The target is a thioesterase (YiiD_Cterm) from Planctomycetota.

Target sequence: MQGTTHPPYEVPADHLSDLQKVLDNEIPMCAQMNMLVAGHTSEGLAMSMPLELNRNHHLTAFAGSLNALCTIAGWGTVYLLLRRLGEEGNTVIRRSSIKYHLPVSDSLVIARCHPVAPAAEQHFAEMYLEKGQAKLDLSIEIAGDPRPSVVFSGSYVVTRQPGCRFGMP

Starting binder sequence: SEFDEKASEILDEFDEMFNFLFELLSKSNGKDAKEVRKMLRILDDMYWGFLGAVQKISPNFLKR

Co-folded model of the target and the binder:
């Protein structure tokens, strides 16, 4: 009952703060890059990092940091979906692609994971609750002008059981 | 290994099939949407069954 009464795009503040703690505590590179949960809106989860810690020799964002920020934006989106279900999980990215269209030079670099379509979110929830495993393809962008500066897609797989045991128990 | 690379390529094809079915679902109503959801469940069973079998053959596949 509780999980079905929340607005589709509004994530509880404590879920966002818990995501930040998990990133800080369990993924050391996120802390080194100073990745922060920037918020969640109807346009999806936003993750940020400062340019200064993540710049290349040309004073724009380092491509490796851009890839990592986008990867975490997707990973965080899966985390929040699981929290909405009252669940935990072991999430890995199986596959990604990234296109670097424009240099990124804003002092605060922001990656936003596009919201999951309602049908895909419902399917994810059904499979996870029934079988303890689900996959989800996600799209992430870093804004630019006149086009996104970075376009990223990732395929995420998540299991309830530790040790990546896929399929039926 | 060559096996792991082929398995990854097959999983990529599954991703494309999922994406197509979700697009189709977004445009479907009533009876059609019910059939598309049924296709999605079949595809899920195949995906996870295949991945499970791959991991039995290649135990470190997709471990992090």
């Amino acid at each position: 009952m509780q999980g079905t009464t929340h607005p589709p795009y509004e994530v509880p503040a404590d879920h966002l703060s818990d995501l930040q703690k998990v990133l800080d505590n369990e993924i050391p590179m996120c802390a080194q890059m100073n990745m922060l949960v920037a918020g969640h809106t109807s346009e999806g989860l936003a993750m940020s990092m400062p340019l200064e810690l993540n710049r290349n020799h040309h004073l724009t964002a380092f491509a490796g940091s851009l890839n990592a920020l986008c990867t975490i934006a997707g990973w965080g989106t899966v985390y929040l979906l699981l929290r909405r279900l009252g669940e935990e999980g072991n999430t890995v990215i199986r596959r990604s692609s990234i296109k670097y269209h424009l240099p990124v030079s804003d002092s605060l670099v922001i990656a936003r994971c596009h919201p999951v379509a309602p049908a895909a979110e419902q399917h994810f929830a059904e499979m996870y609750l029934e079988k303890g495993q689900a996959k989800l393809d996600l799209s992430i962008e870093i804004a630019g002008d006149p086009r996104p500066s970075v376009v990223f897609s990732g395929s995420y797989v998540v299991t309830r059981q530790p040790g990546c045991r896929f399929g039926m128990p | 290994s060559e096996f792991d690379e082929k398995a990854s390529e097959i999983l990529d094809e599954f991703d494309e099939m999922f994406n197509f079915l979700f697009e189709l679902l977004s445009k479907s109503n009533g009876k059609d949407a019910k059939e598309v959801r049924k296709m999605l469940r079949i595809l899920d069973d195949m995906y996870w069954g295949f991945l499970g079998a791959v991991q039995k053959i290649s135990p470190n596949f997709l471990k992090r």

All structures and binding changes here are computed predictions, not laboratory measurements.

## Candidate 1: Q55L

Q55, on the binder's second helix, rests against target F166. In the Q55L variant, predicted recognition of the target improves over the starting design, making this the running best. L55 holds no lasting target contact, while binder L62 gains target V157 and binder R64 loses target V92. These shifts do not clearly explain the gain.

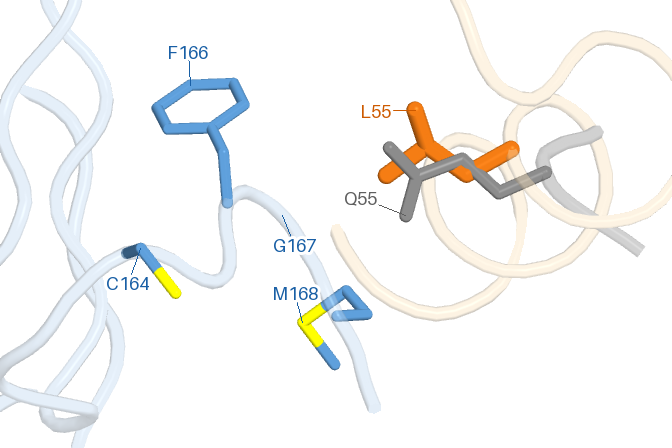
Q55L near target F166, with the old side chain gray, the new one orange and target residues blue. Only one of the repeated predictions is pictured each time, with dashes for its possible hydrogen bonds; only those that persist from model to model count as bonds in the text.

## Candidate 2: W48F

W48, on the second helix, lies against target Q133, A134, V157 and T159. Predicted affinity after W48F improves, and the substitution is carried forward. F48 gives up T159 but reaches target K135 and F166, and binder L51 and L55 now meet F166 too. The smaller ring probably lets these hydrophobic side chains settle together.

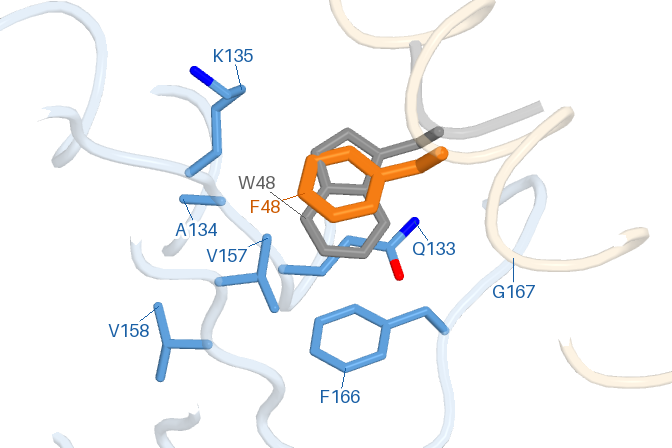
W48F with target Q133, A134, K135, V157 and F166.

## Candidate 3: D15N+Y47S+R64S

On the first helix, D15 forms salt bridges with target R94, R95 and K135. On the second, Y47 hydrogen-bonds to R94 and contacts K135 and target V157. The binder's terminal R64 only grazes the target.

This variant is predicted to bind far worse. N15 makes hydrogen bonds but no salt bridges, and S47 hardly reaches K135. Both losses may matter, though this candidate cannot separate them.

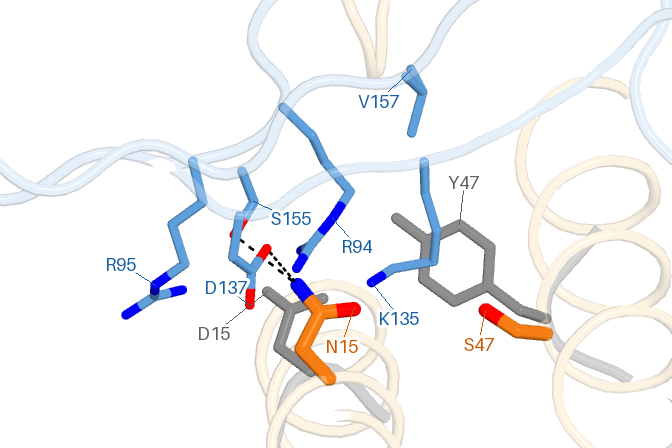
D15N and Y47S with target R94, R95, K135 and V157.

## Candidate 4: L62W

L62, in the binder's tail, sits against target V92, R94 and F166. In the L62W variant, predicted recognition is poorer than in the running best. W62 keeps those neighbors and adds target V157, so the contacts do not explain the decline. Its bulk may fit awkwardly.

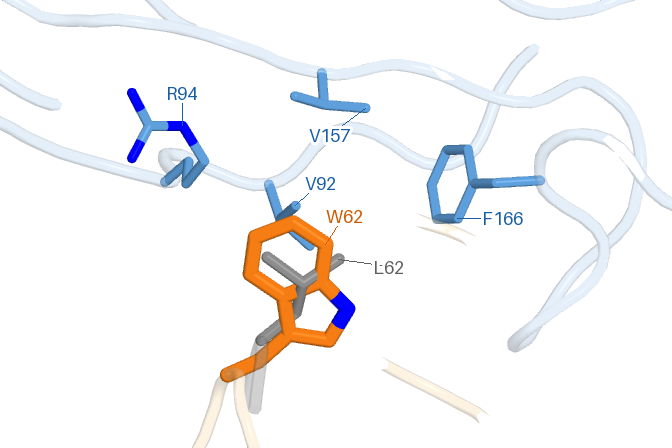
L62W with target V92, R94, V157 and F166.

## Candidate 5: D15N

Besides its salt bridges, D15 hydrogen-bonds to target S155 and lies near the like-charged target D137. Predicted affinity after D15N alone is reduced. N15 hydrogen-bonds to target K135 and S155, but the salt bridges disappear, as does binder L11's backbone hydrogen bond to target R94. Attraction to the basic cluster apparently outweighs repulsion from D137.

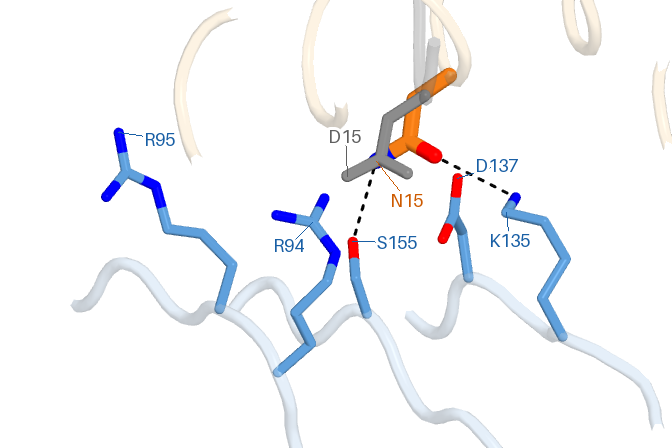
D15N with target R94, R95, K135, D137 and S155.

## Candidate 6: D12N+L40I+F48Y

D12, on the first helix, pairs with target R94 and R95. On the second, L40 brushes target H123 and F48 occupies the patch around target V157 and F166.

The model expects much worse binding and cannot place this binder reliably, so new contacts cannot be read. Losing a charge or burying a hydroxyl could be responsible, but neither is tested alone.

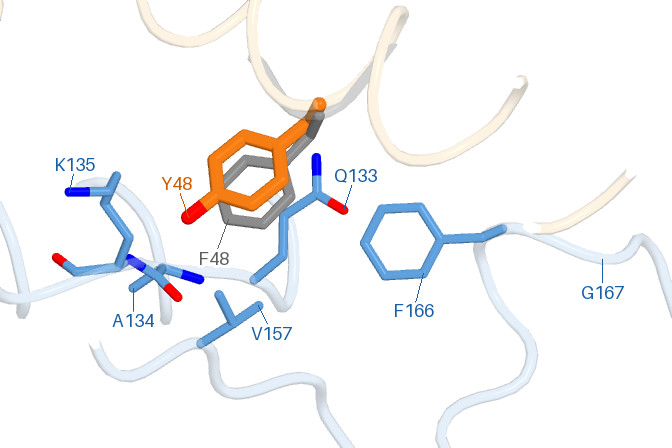
F48Y with target Q133, A134, K135, V157 and F166.

## Candidate 7: N19K

N19, on the first helix, only skims target D137. In the N19K variant, predicted recognition roughly equals that of the running best, which stays in place. K19 finds no stable partner, so an opposite charge nearby does not guarantee a salt bridge.

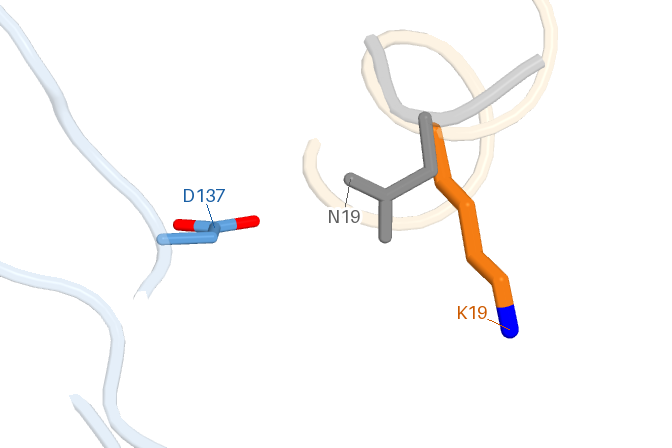
N19K with target D137.

## Candidate 8: D44A+L55N+R64Q

D44, on the second helix, hydrogen-bonds to target H123 and touches M127. L55 contacts target F166, and R64 grazes target I93 and R94.

Predicted affinity after these substitutions is reduced. A44 retains only M127, N55 scarcely reaches F166, and Q64 has no lasting contact. A polar residue beside F166 is a plausible cost, but the effects are entangled.

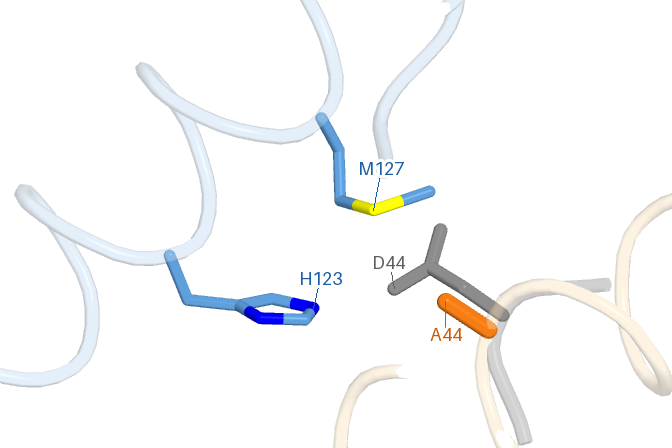
D44A with target H123 and M127.

## Candidate 9: N29G

N29, in the loop between the binder's helices, has no persistent target contact. This variant is expected to bind about the same and is not kept. G29 also stays clear of the target, and the loop seems to tolerate its flexibility.

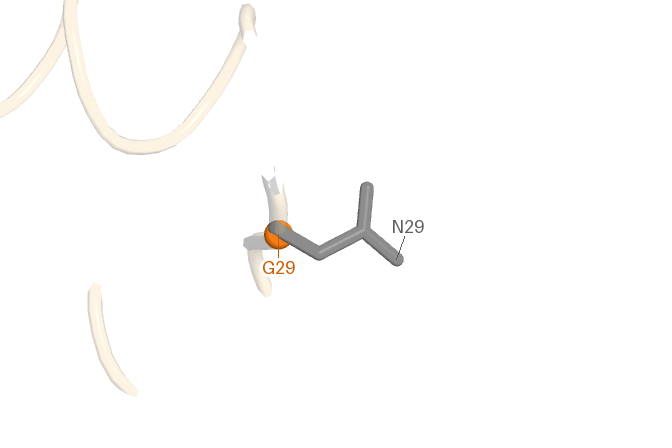
N29G, with no target residue close enough to draw.

## Candidate 10: F18E+N19K+D44S

F18, on the first helix, leans on target K135. N19 skims target D137, and D44 contacts target H123 and M127.

In this variant, predicted recognition improves over the running best, and all three substitutions are carried forward. E18 adds a salt bridge to K135, despite the nearby D137. K19 has no regular partner, and S44 keeps M127 without the hydrogen bond to H123. The new charge pair is an appealing explanation, but only N19K has been tried alone, with little effect.

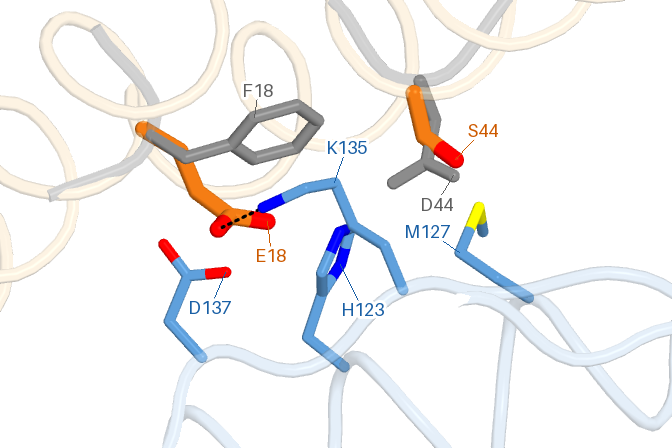
F18E and D44S with target H123, M127, K135 and D137.

## Candidate 11: R41I+L51V+L62Q

R41, on the second helix, forms salt bridges with target E126 and E130. L51 and L62 both contact target F166.

Predicted affinity after these substitutions falls sharply. I41 touches only target M127, while V51, Q62 and the binder's unchanged F48 all lose F166. Charge pairing and hydrophobic packing suffer together, so no single substitution can be blamed.

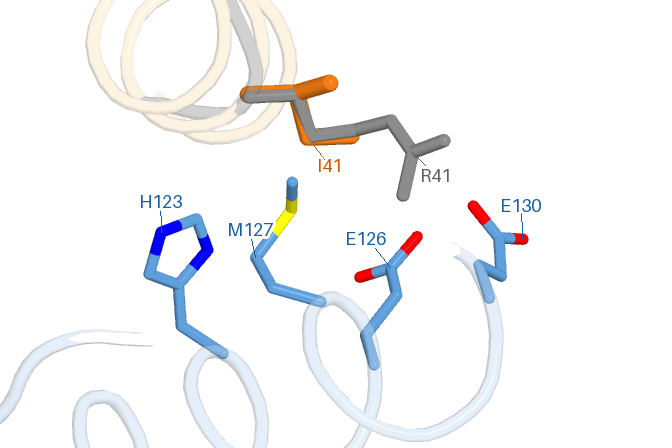
R41I with target H123, E126, M127 and E130.

## Candidate 12: L51R

L51, on the second helix, nestles against target F166. The L51R variant is predicted to bind far worse. R51 lies against target V157 instead, and binder F48 and L55 also lose F166. A long, charged side chain probably disrupts this hydrophobic cluster.

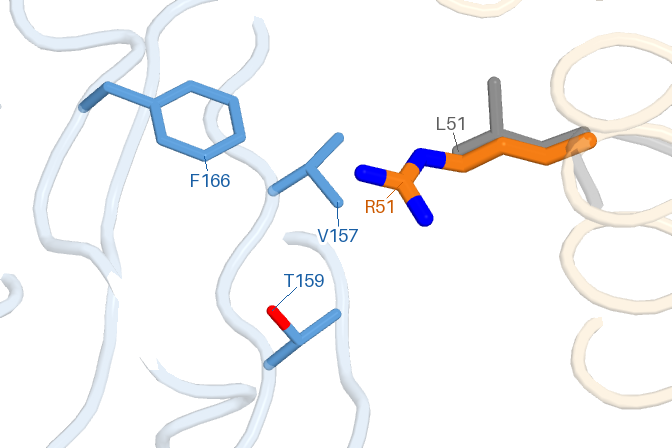
L51R with target V157, T159 and F166.

## Candidate 13: L40K

L40 makes only glancing contact with target H123. In the L40K variant, predicted recognition is much poorer than in the running best. K40 sits more firmly against H123, while binder D15 loses its hydrogen bond to target S155 and binder E18 its packing against target K135. The binder may shift, but the contacts hardly explain so large a drop.

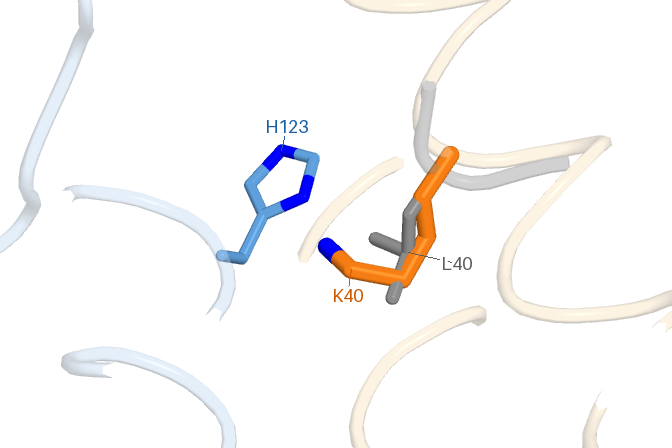
L40K with target H123.

## Candidate 14: D15N

D15 still pairs with target R94, R95 and K135, now with binder E18 nearby. Predicted affinity after D15N is again reduced. The salt bridges at position 15 vanish, along with binder L11's backbone hydrogen bond. Apparently E18 cannot replace a charge within reach of the whole cluster.

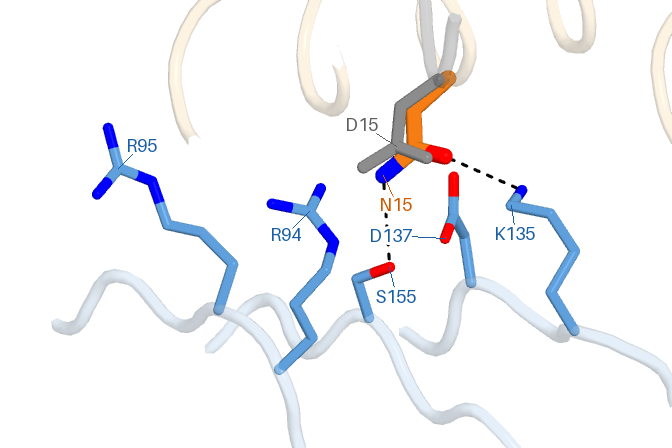
D15N with target R94, R95, K135, D137 and S155.

## Candidate 15: L11I

L11, on the first helix, lies against target R94 and hydrogen-bonds to it through the backbone. The L11I variant is expected to bind worse. I11 keeps the packing but loses that bond, and binder D15 loses its bond to target S155. Branching near the backbone may nudge the helix out of position.

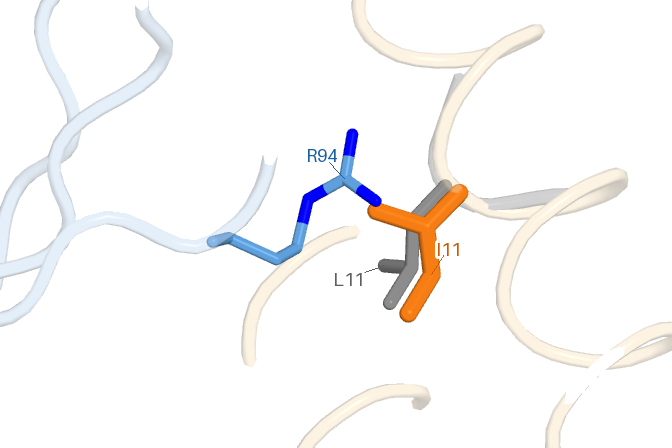
L11I with target R94.

## Candidate 16: F48M

F48 contacts target Q133, A134, K135, V157 and F166. In the F48M variant, predicted recognition is poorer than in the running best. M48 loses V157, although binder L51 and L62 pick it up. Since phenylalanine also outperforms tryptophan, the site seems to favor a compact, rigid ring.

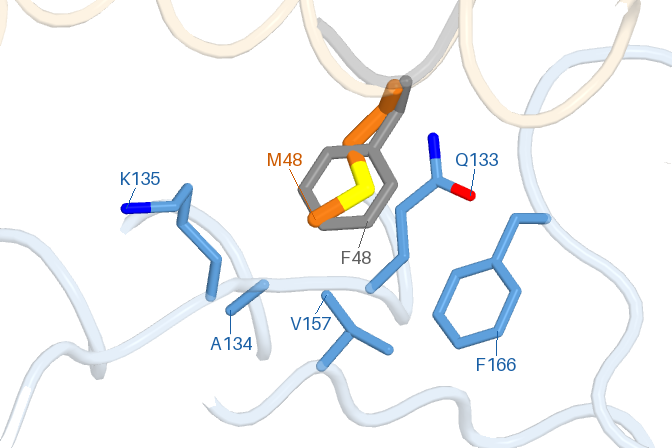
F48M with target Q133, A134, K135, V157 and F166.

## Candidate 17: L55I

L55 rests against target F166. Predicted affinity after L55I is essentially unchanged, and leucine stays. I55 preserves the contact, suggesting that hydrophobic character matters more here than exact shape.

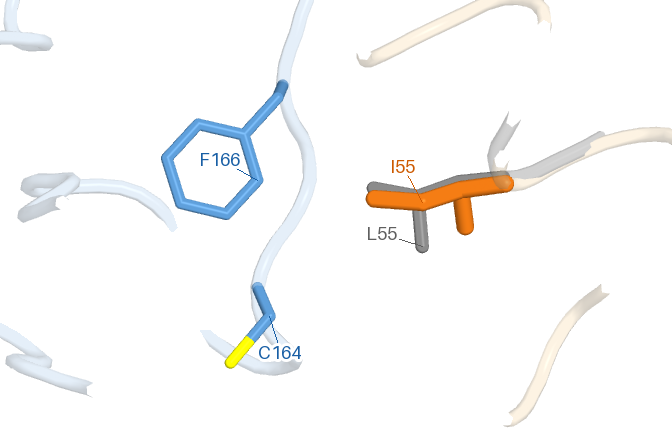
L55I with target C164 and F166.

## Candidate 18: L51E

L51 belongs to the binder's cluster around target F166. The L51E variant is predicted to bind far worse. E51 leaves F166 for a salt bridge with target R94, while binder L11 and D12 lose their hold on that arginine. The new pair seems to displace existing interactions, and neither charge tried here substitutes for leucine.

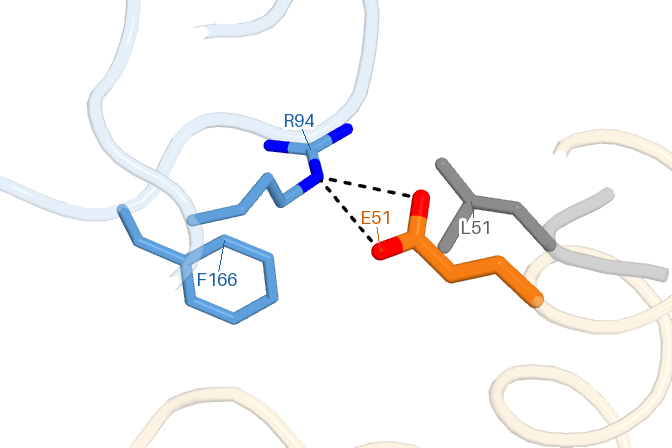
L51E with target R94 and F166.

## Candidate 19: Y47Q

Y47 hydrogen-bonds to target R94 and lies against target K135 and V157. In the Y47Q variant, predicted recognition is much poorer than in the running best. Q47 retains only K135. Like serine earlier, glutamine probably cannot supply both the ring's packing surface and the hydroxyl's reach.

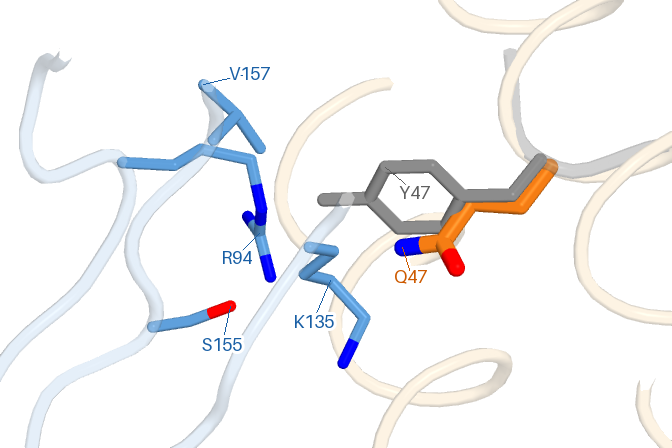
Y47Q with target R94, K135, S155 and V157.

## The final design

The overall best is candidate 10, which carries F18E+N19K+D44S+W48F+Q55L. It is predicted to bind far better than the starting design, with a confidently modelled interface.

Final binder sequence: SEFDEKASEILDEFDEMEKFLFELLSKSNGKDAKEVRKMLRILSDMYFGFLGAVLKISPNFLKR

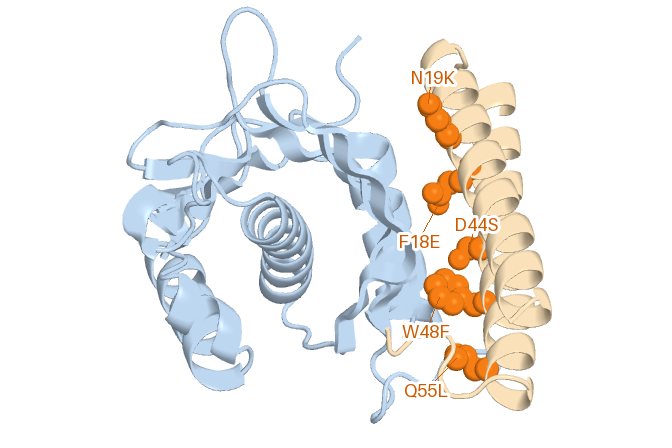
The final complex, with the target pale blue, the binder pale orange and side chains that differ from the start as orange spheres.

## What this target wants

The predictions favor acidic residues on the binder's first helix, facing target R94, R95 and K135. The evidence is clearest for D15, while D12 and E18 form salt bridges but are never tested alone. Leucine is preferred to isoleucine at binder position 11.

Around target V157 and F166, the predictions favor well-fitted hydrophobic side chains on the binder: phenylalanine at 48, leucine at 51 and 62, and leucine or isoleucine at 55. Tyrosine at 47 links this patch to target R94. Along the target's helices, binder F22 contacts A119, A120 and H123, binder R41 pairs with E126 and E130, and binder D45 pairs with K131, though their individual contributions are untested.

Binder positions 19 and 29 appear tolerant. The predictions argue against neutralizing 15, removing the ring at 47 or 48, using tryptophan at 48 or 62, and placing lysine at 40 or either charge at 51.